Student: What surface does this nanobody cover on its target, ribosome hibernation promoting factor?

The target is: MQINLTGHHVDITEPLRGYVDTKFARLERHLDHVINAHVILSVEKLRQKAEATLLINGTSVFADAVHEDMYAAIDGLVDKLDRQVIKYKEKRQSYRGGKGVTESDSDDESLAN

The starting binder is: EVQLLESGGGEVQPGGSLRLSCAASGFTVNSYAMHWYRQAPGKQREWVSTIAPSGDTVYAESVKGRFTISRDNAKNTLYLQMSSLRAEDTAVYYCARGFGANTSAYVWGQGTLVTVKP

Predicted starting complex, target first:
Amino acid sequence: MQINLTGHHVDITEPLRGYVDTKFARLERHLDHVINAHVILSVEKLRQKAEATLLINGTSVFADAVHEDMYAAIDGLVDKLDRQVIKYKEKRQSYRGGKGVTESDSDDESLAN
Amino acid sequence: EVQLLESGGGEVQPGGSLRLSCAASGFTVNSYAMHWYRQAPGKQREWVSTIAPSGDTVYAESVKGRFTISRDNAKNTLYLQMSSLRAEDTAVYYCARGFGANTSAYVWGQGTLVTVKP
Repeated sequence: MQINLTGHHVDITEPLRGYVDTKFARLERHLDHVINAHVILSVEKLRQKAEATLLINGTSVFADAVHEDMYAAIDGLVDKLDRQVIKYKEKRQSYRGGKGVTESDSDDESLAN
Repeated sequence: EVQLLESGGGEVQPGGSLRLSCAASGFTVNSYAMHWYRQAPGKQREWVSTIAPSGDTVYAESVKGRFTISRDNAKNTLYLQMSSLRAEDTAVYYCARGFGANTSAYVWGQGTLVTVKP
């Protein structure tokens, strides 16, 4: 997984980068492909916000989380993304298994349209 | 009042082990990220390890495999188990509660000295 980590009014420190890298490695377990992640950590007043967009084979998955503690915000973000990644993987598997249709030939189109 | 008090520092031989403790009051240790930092003489304070509210941990490269951060939520206490100690581990060790990158907003303990000597 390639992670672009940006801070908005937050310096990205070694512990924060290490924590993001460790938590996002969990998402990679659900996918066979290298995915890109754009992660933004920000502070608004006293709230810590973590947000990310995952780019998976042309599909975007977005989540954010807010907490008083940035590490807890990152945890909440990853939990939300993990649910989305699982749904993505299941949708792909279900789609291929559900109809058996791509039968490399599209000649049977009239029935599907 | 949020307060942190470190203990367990002392002298130890190279290759030895120590366990540091950090007693917390005014908050619960599992509600925030908790950190260990250290400062050797003449150097700037450096990060050692963090335990997140979830219990997940992360370590500086220089201490991976030798140090273990943990907590006891019932005692409201943070720990650092240090093993395979080396001369370069000699420092004052600080526990901290904090969020984000702004360490000036962290709550710091007063530190406990660890000296690794022959």

Tutor: Mostly helices and neighboring loops. Numbering each chain sequentially, the target presents P15, Y19 and Y71 for packing, alongside basic K23 and acidic E68, D69 and D75. All structures and binding outcomes here are predictions, with no measurements behind them.

Student: Do T50->Y and A101->D cost us any binding?

Tutor: Yes, predicted binding falls sharply, and no reliable pose emerges. Binder T50 rests on target Y71 and binder A101 on target D11, so tyrosine may crowd the ring while aspartate meets a like charge.

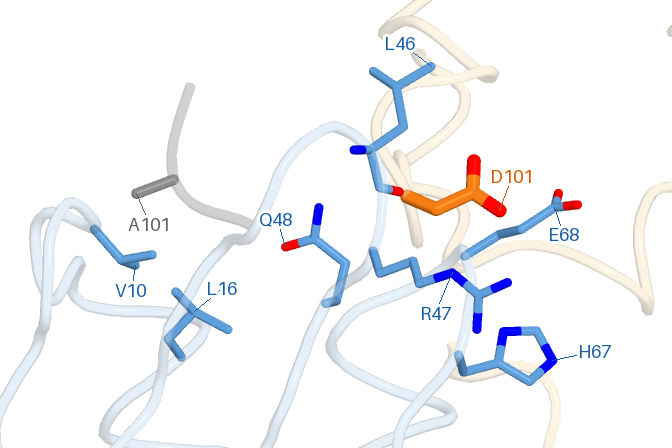
A101->D overlaid on the earlier pose near target V10, L46 and Q48, with old side chains gray, new ones orange and target residues blue. These views use one predicted model apiece and draw its polar contacts as dashes; the discussion ignores those that don't recur across predictions.

Student: Would A33->K with G100->R hurt the grip?

Tutor: Yes, severely, with no dependable placement predicted. Binder A33 lies against target Y71 and hydrogen-bonds to D69 through its backbone, probably leaving little room for lysine.

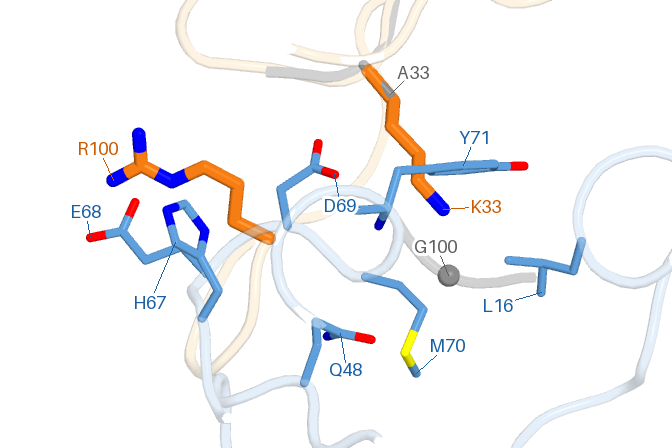
A33->K and G100->R overlaid on the earlier pose near target D69, M70 and Y71.

Student: With A33->K, V58->L and G100->F, is the binder stronger or weaker?

Tutor: Much weaker in prediction, and its position is uncertain. Lysine is again a suspect, though leucine could also disturb packing on target G18 and Y19.

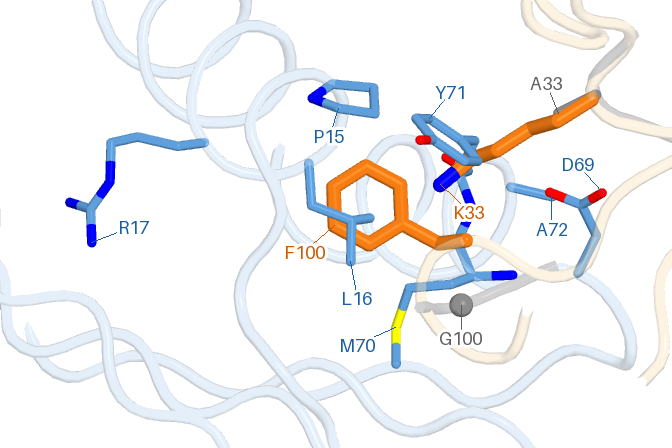
A33->K and G100->F overlaid on the earlier pose near target L16, D69 and Y71.

Student: Is there a cost to V58->N and A101->M?

Tutor: Yes, computed binding drops, without a clear pose. Polar asparagine may replace valine poorly against target G18 and Y19, but I cannot separate its effect from methionine's.

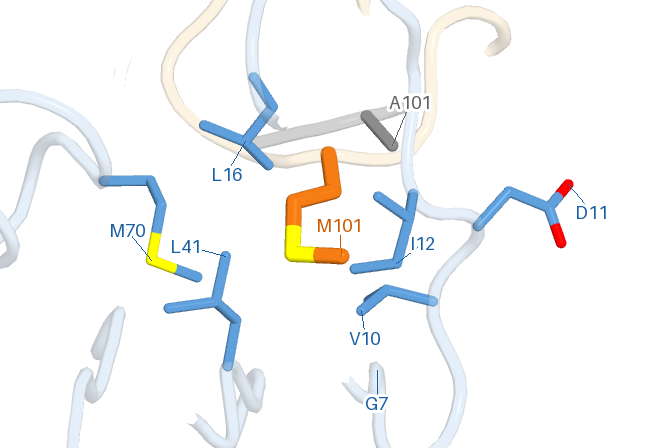
A101->M near target V10, D11 and M70.

Student: Would T50->I, D56->M and F99->L loosen the hold?

Tutor: Yes, the expected hold is weaker and the pose unresolved. Binder D56 forms a salt bridge with target K23, which uncharged methionine cannot preserve.

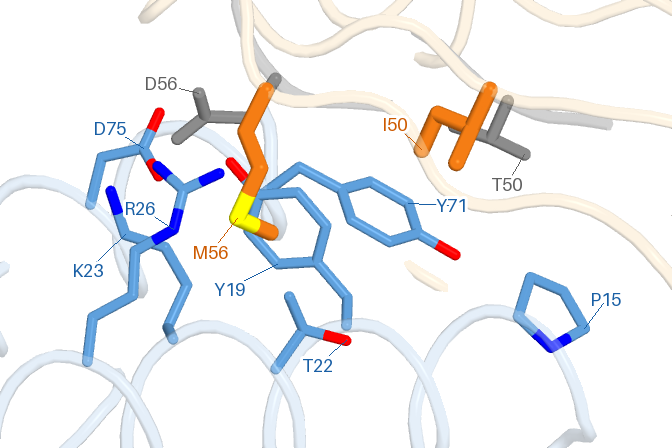
D56->M and T50->I near target Y19, K23 and Y71.

Student: Stronger or weaker with P53->Y and F99->N?

Tutor: Neither; predicted binding is comparable, so the start remains our baseline. Binder N99 trades packing on target Q48 for D69 and gains a backbone hydrogen bond with M70. Losses may offset that: binder position 53 leaves target A72, and binder A33 and A101 lose their respective links to target D69 and D11.

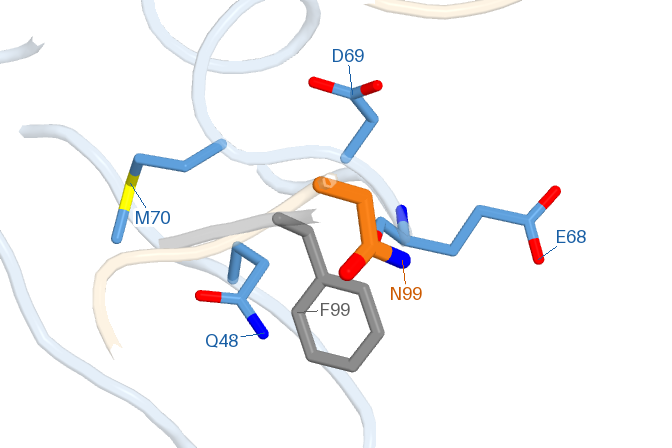
F99->N near target Q48, D69 and M70.

Student: Do we sacrifice binding with G100->F and T103->P?

Tutor: No, predicted binding improves, and this becomes the baseline. Where glycine only grazes target L16 and M70, phenylalanine packs against V43, K45 and L46. Proline adds contact with target T13 and may stiffen the binder's CDR3 loop. Together these seem to outweigh lost packing on target Q48 and D11.

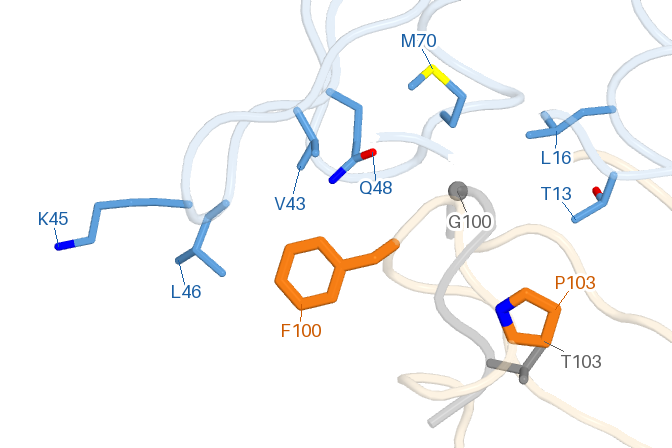
G100->F and T103->P near target T13, V43, K45 and L46.

Student: Would S31->L, D56->Y and N102->Y hurt the grip?

Tutor: Yes, badly; the prediction finds no convincing pose. Removing binder D56 forfeits salt bridges to target K23 and R26 in this baseline, and binder N102's hydrogen bond to the target's D11 backbone is also at risk.

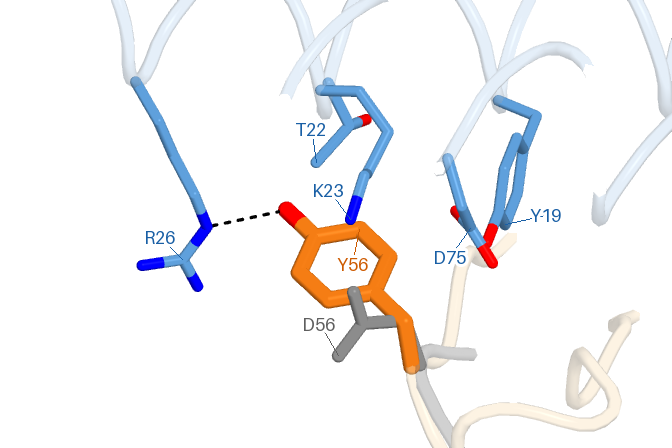
D56->Y near target Y19, K23 and R26.

Student: How would you call D56->R, N102->G and Y106->R?

Tutor: Far weaker in prediction, with no settled placement. Arginine at binder position 56 would face target K23 and R26, plausibly turning attraction into repulsion.

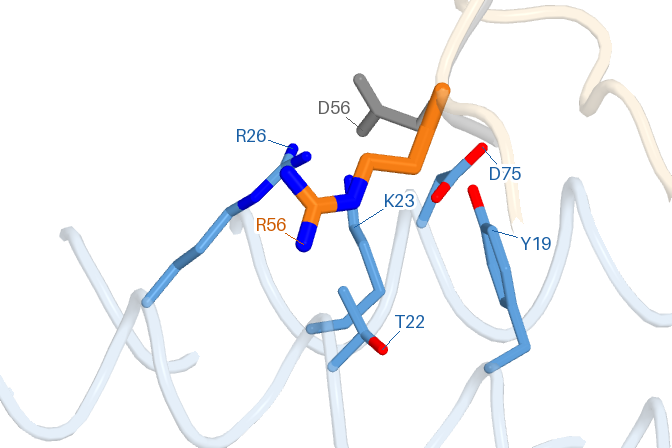
D56->R overlaid on the earlier pose near target K23, R26 and D75.

Student: Do P53->I and F100->P cost anything?

Tutor: Yes, a great deal of modelled binding, and the pose is doubtful. Binder F100's ring no longer covers target V43, K45 and L46, and removing one proline while adding another may reshape both loops.

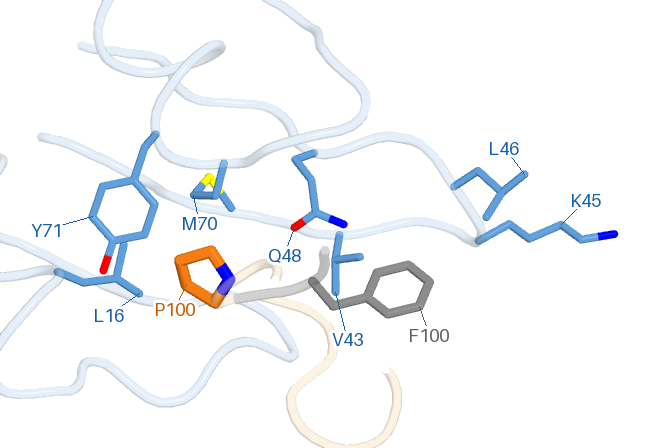
F100->P overlaid on the earlier pose near target V43, K45 and L46.

Student: Would P53->I, F99->S and F100->I weaken the hold?

Tutor: Yes, greatly, by prediction. Binder I53 still touches target D69, serine exchanges packing on target L46 for a hydrogen bond to Q48, and binder I100 moves onto target L16, M70 and Y71. Binder P103 leaves target T13, but these contacts hardly explain so large a drop.

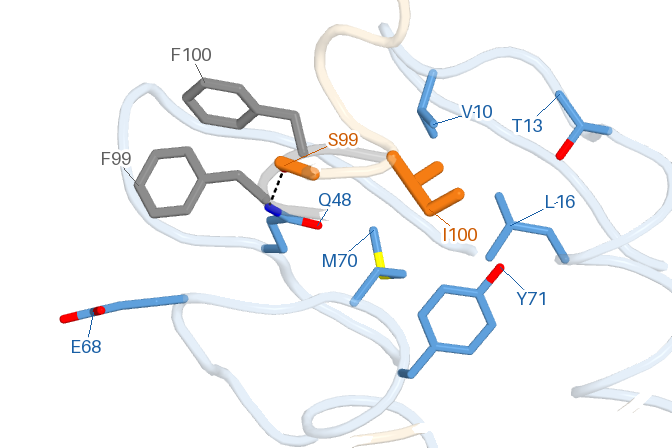
F100->I and F99->S near target L16, Q48, M70 and Y71.

Student: Is a variant with S31->R and T50->Q stronger or weaker?

Tutor: Much weaker, as computed, with no trustworthy pose. Binder S31 only brushes target H67 and D69, whereas binder T50 sits against target Y71, where a longer polar chain may fit poorly.

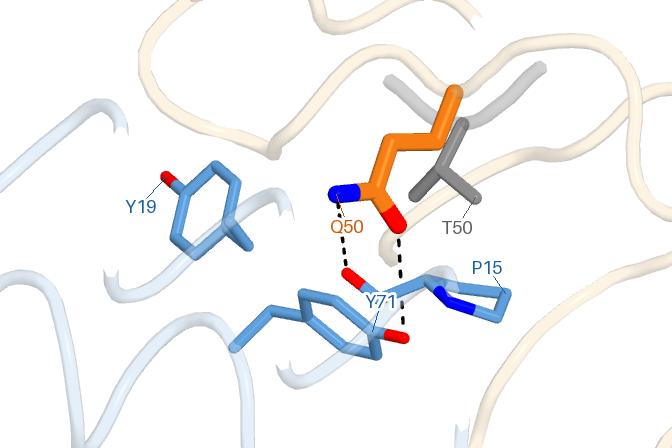
T50->Q near target P15, Y19 and Y71.

Student: Do we lose binding with S31->K and H35->S?

Tutor: Yes, the predicted loss is large and the placement unclear. Serine is probably too short to replace binder H35 against target Y71, although lysine may contribute.

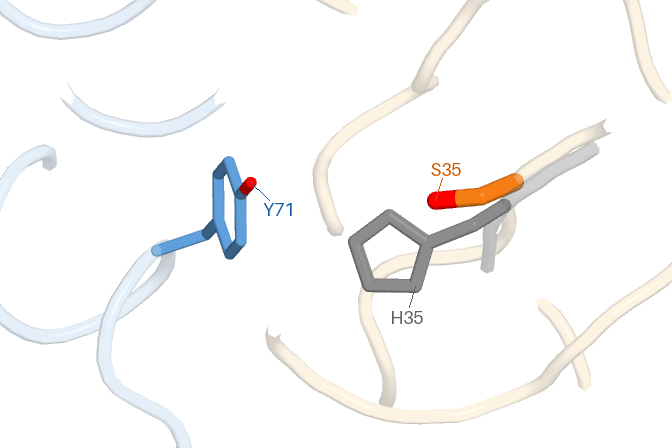
H35->S beside target Y71.

Student: Would D56->Y, V58->Y and F100->Y harm the grip?

Tutor: Yes, it is expected to be far weaker, without a credible pose. The salt bridges to target K23 and R26 cannot form, and a ring replacing binder V58 may crowd target G18 and Y19.

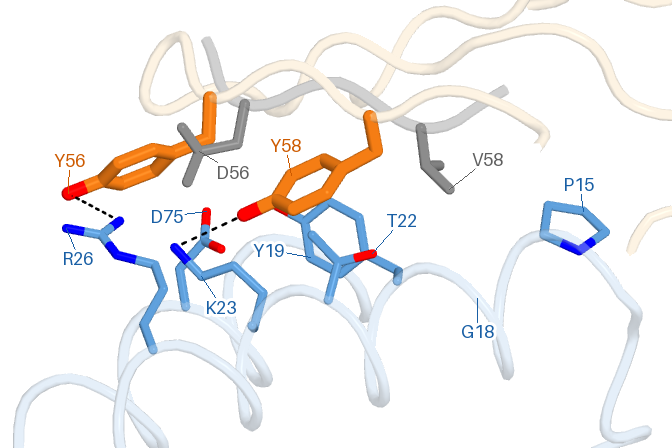
D56->Y and V58->Y near target G18, Y19, K23 and R26.

Student: Stronger or weaker with G98->V and A101->P?

Tutor: Much stronger in prediction, and both join the baseline. Proline keeps alanine's packing on target V10 and M70 and adds V43, while valine only skims target D69 and Y71. Binder H35 gains target P15, and binder F99 makes a backbone hydrogen bond to target Q48. Both changes restrict the backbone, perhaps holding CDR3 in a suitable shape.

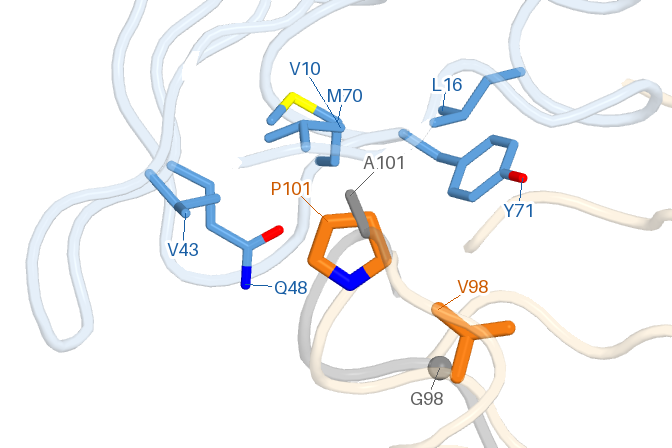
A101->P and G98->V near target V10, V43, M70 and Y71.

Student: Do A52->G, F100->G and S104->N cost us binding?

Tutor: No, computed binding rises, and all three carry forward. Unlike serine, binder N104 hydrogen-bonds to the target's D11 backbone and packs against T13. Binder S54 gains a hydrogen bond to target K23, and binder P53 shifts from target D69 to Y71 and A72. These gains may outweigh the packing the glycines surrender on target Y19 and V43, and the loss of binder H35's and F99's recent additions.

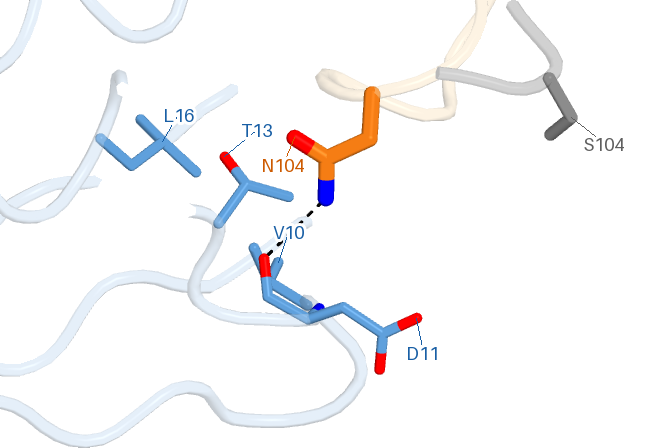
S104->N near target D11 and T13, with the old binder overlaid on the new pose.

Student: Would P103->G and N104->G hurt the grip?

Tutor: No, predicted binding holds about steady, and the baseline stays. Proline's packing on target V10, V43, Q48 and M70 disappears, as do asparagine's contacts. Binder F99 may compensate by settling against target E68 and D69 and forming a backbone hydrogen bond with M70.

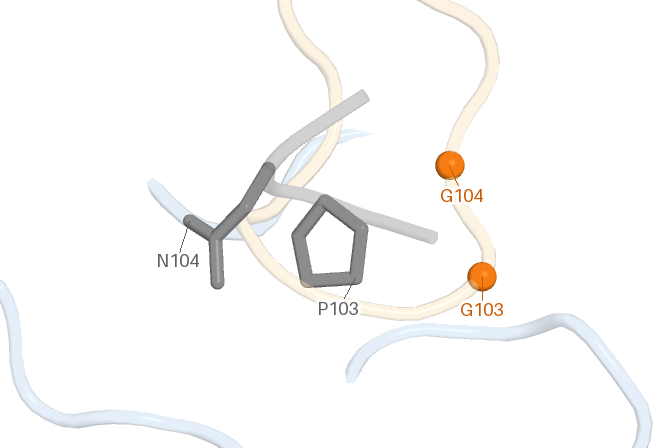
P103->G and N104->G, with the old binder overlaid on the new pose.

Student: Would you call A33->Y, P53->F and N104->M stronger or weaker?

Tutor: Far weaker, as modelled, with no firm placement. Binder A33 and P53 both lie against target Y71, so two added rings may overfill that space.

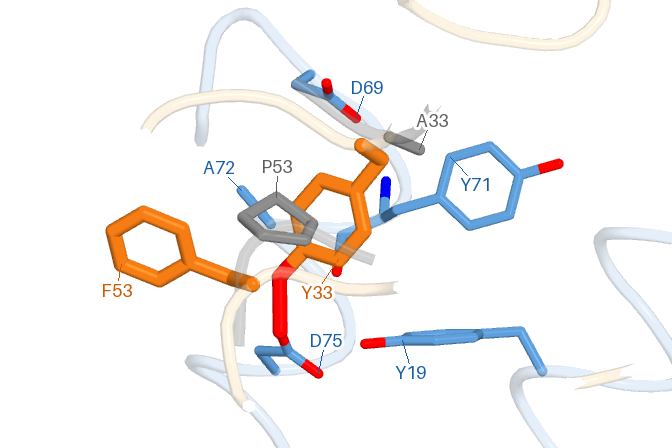
A33->Y and P53->F near target D69, Y71 and A72.

Student: Is there a price for A33->W, T50->F and S54->R?

Tutor: Yes, a steep one in predicted binding. Both rings reach target Y71, but the pose shifts and binder P53 loses its packing. Arginine replaces serine's hydrogen bonds to target Y19, K23 and D75 with salt bridges to D75 and D79, while approaching positive K23. The new contacts apparently cannot make up for the original fit.

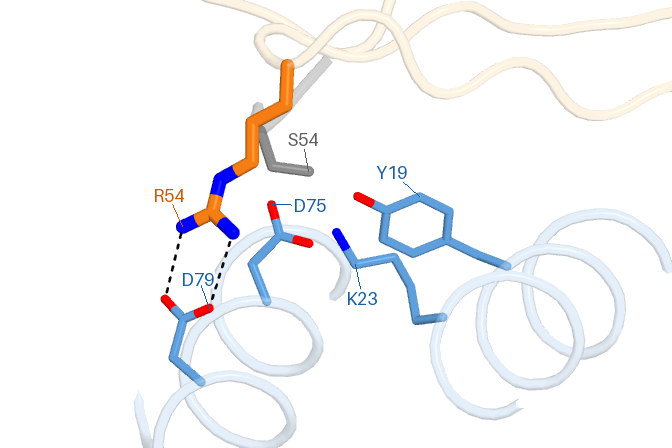
S54->R near target Y19, K23, D75 and D79.

Student: Which design comes out best overall?

Tutor: The one carrying A52->G, G98->V, A101->P, T103->P and S104->N, with position 100 back to glycine. It is predicted to bind far better than the start, through a confidently modelled interface.

Its sequence is: EVQLLESGGGEVQPGGSLRLSCAASGFTVNSYAMHWYRQAPGKQREWVSTIGPSGDTVYAESVKGRFTISRDNAKNTLYLQMSSLRAEDTAVYYCARVFGPNPNAYVWGQGTLVTVKP

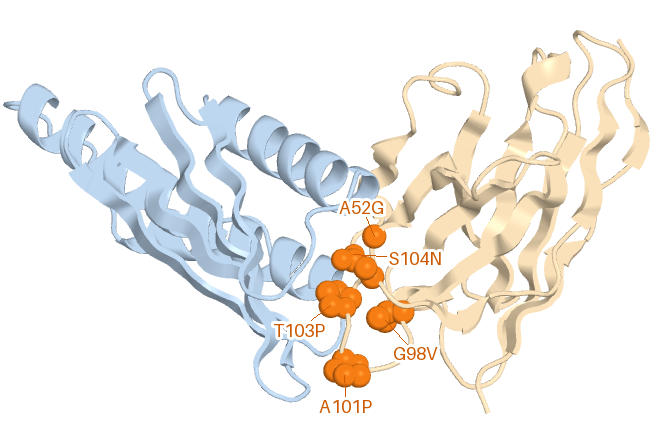
The final complex, with the target pale blue, the binder pale orange and side chains that differ from the start as orange spheres.

Student: So what does this target want from a binder?

Tutor: The predictions favor compact binder residues A33 and T50, together with H35, around target Y71, while binder Y32 bonds to target E68 and binder W47 covers target E14 and P15. They favor a small hydrogen-bonding residue at binder position 54, an acid at 56 facing target K23 and R26, and valine at 58 against target G18 and Y19.

In CDR3, they favor valine at 98 with proline at 101, possibly for loop shape. Binder P103 and N104 add contacts, though replacing both with glycine is tolerated. Variants that put bulk at 33 or 50, remove the acid at 56, or bring positive charge near target K23 all fare worse in prediction. Because the changes come in groups, each single-position preference remains an inference.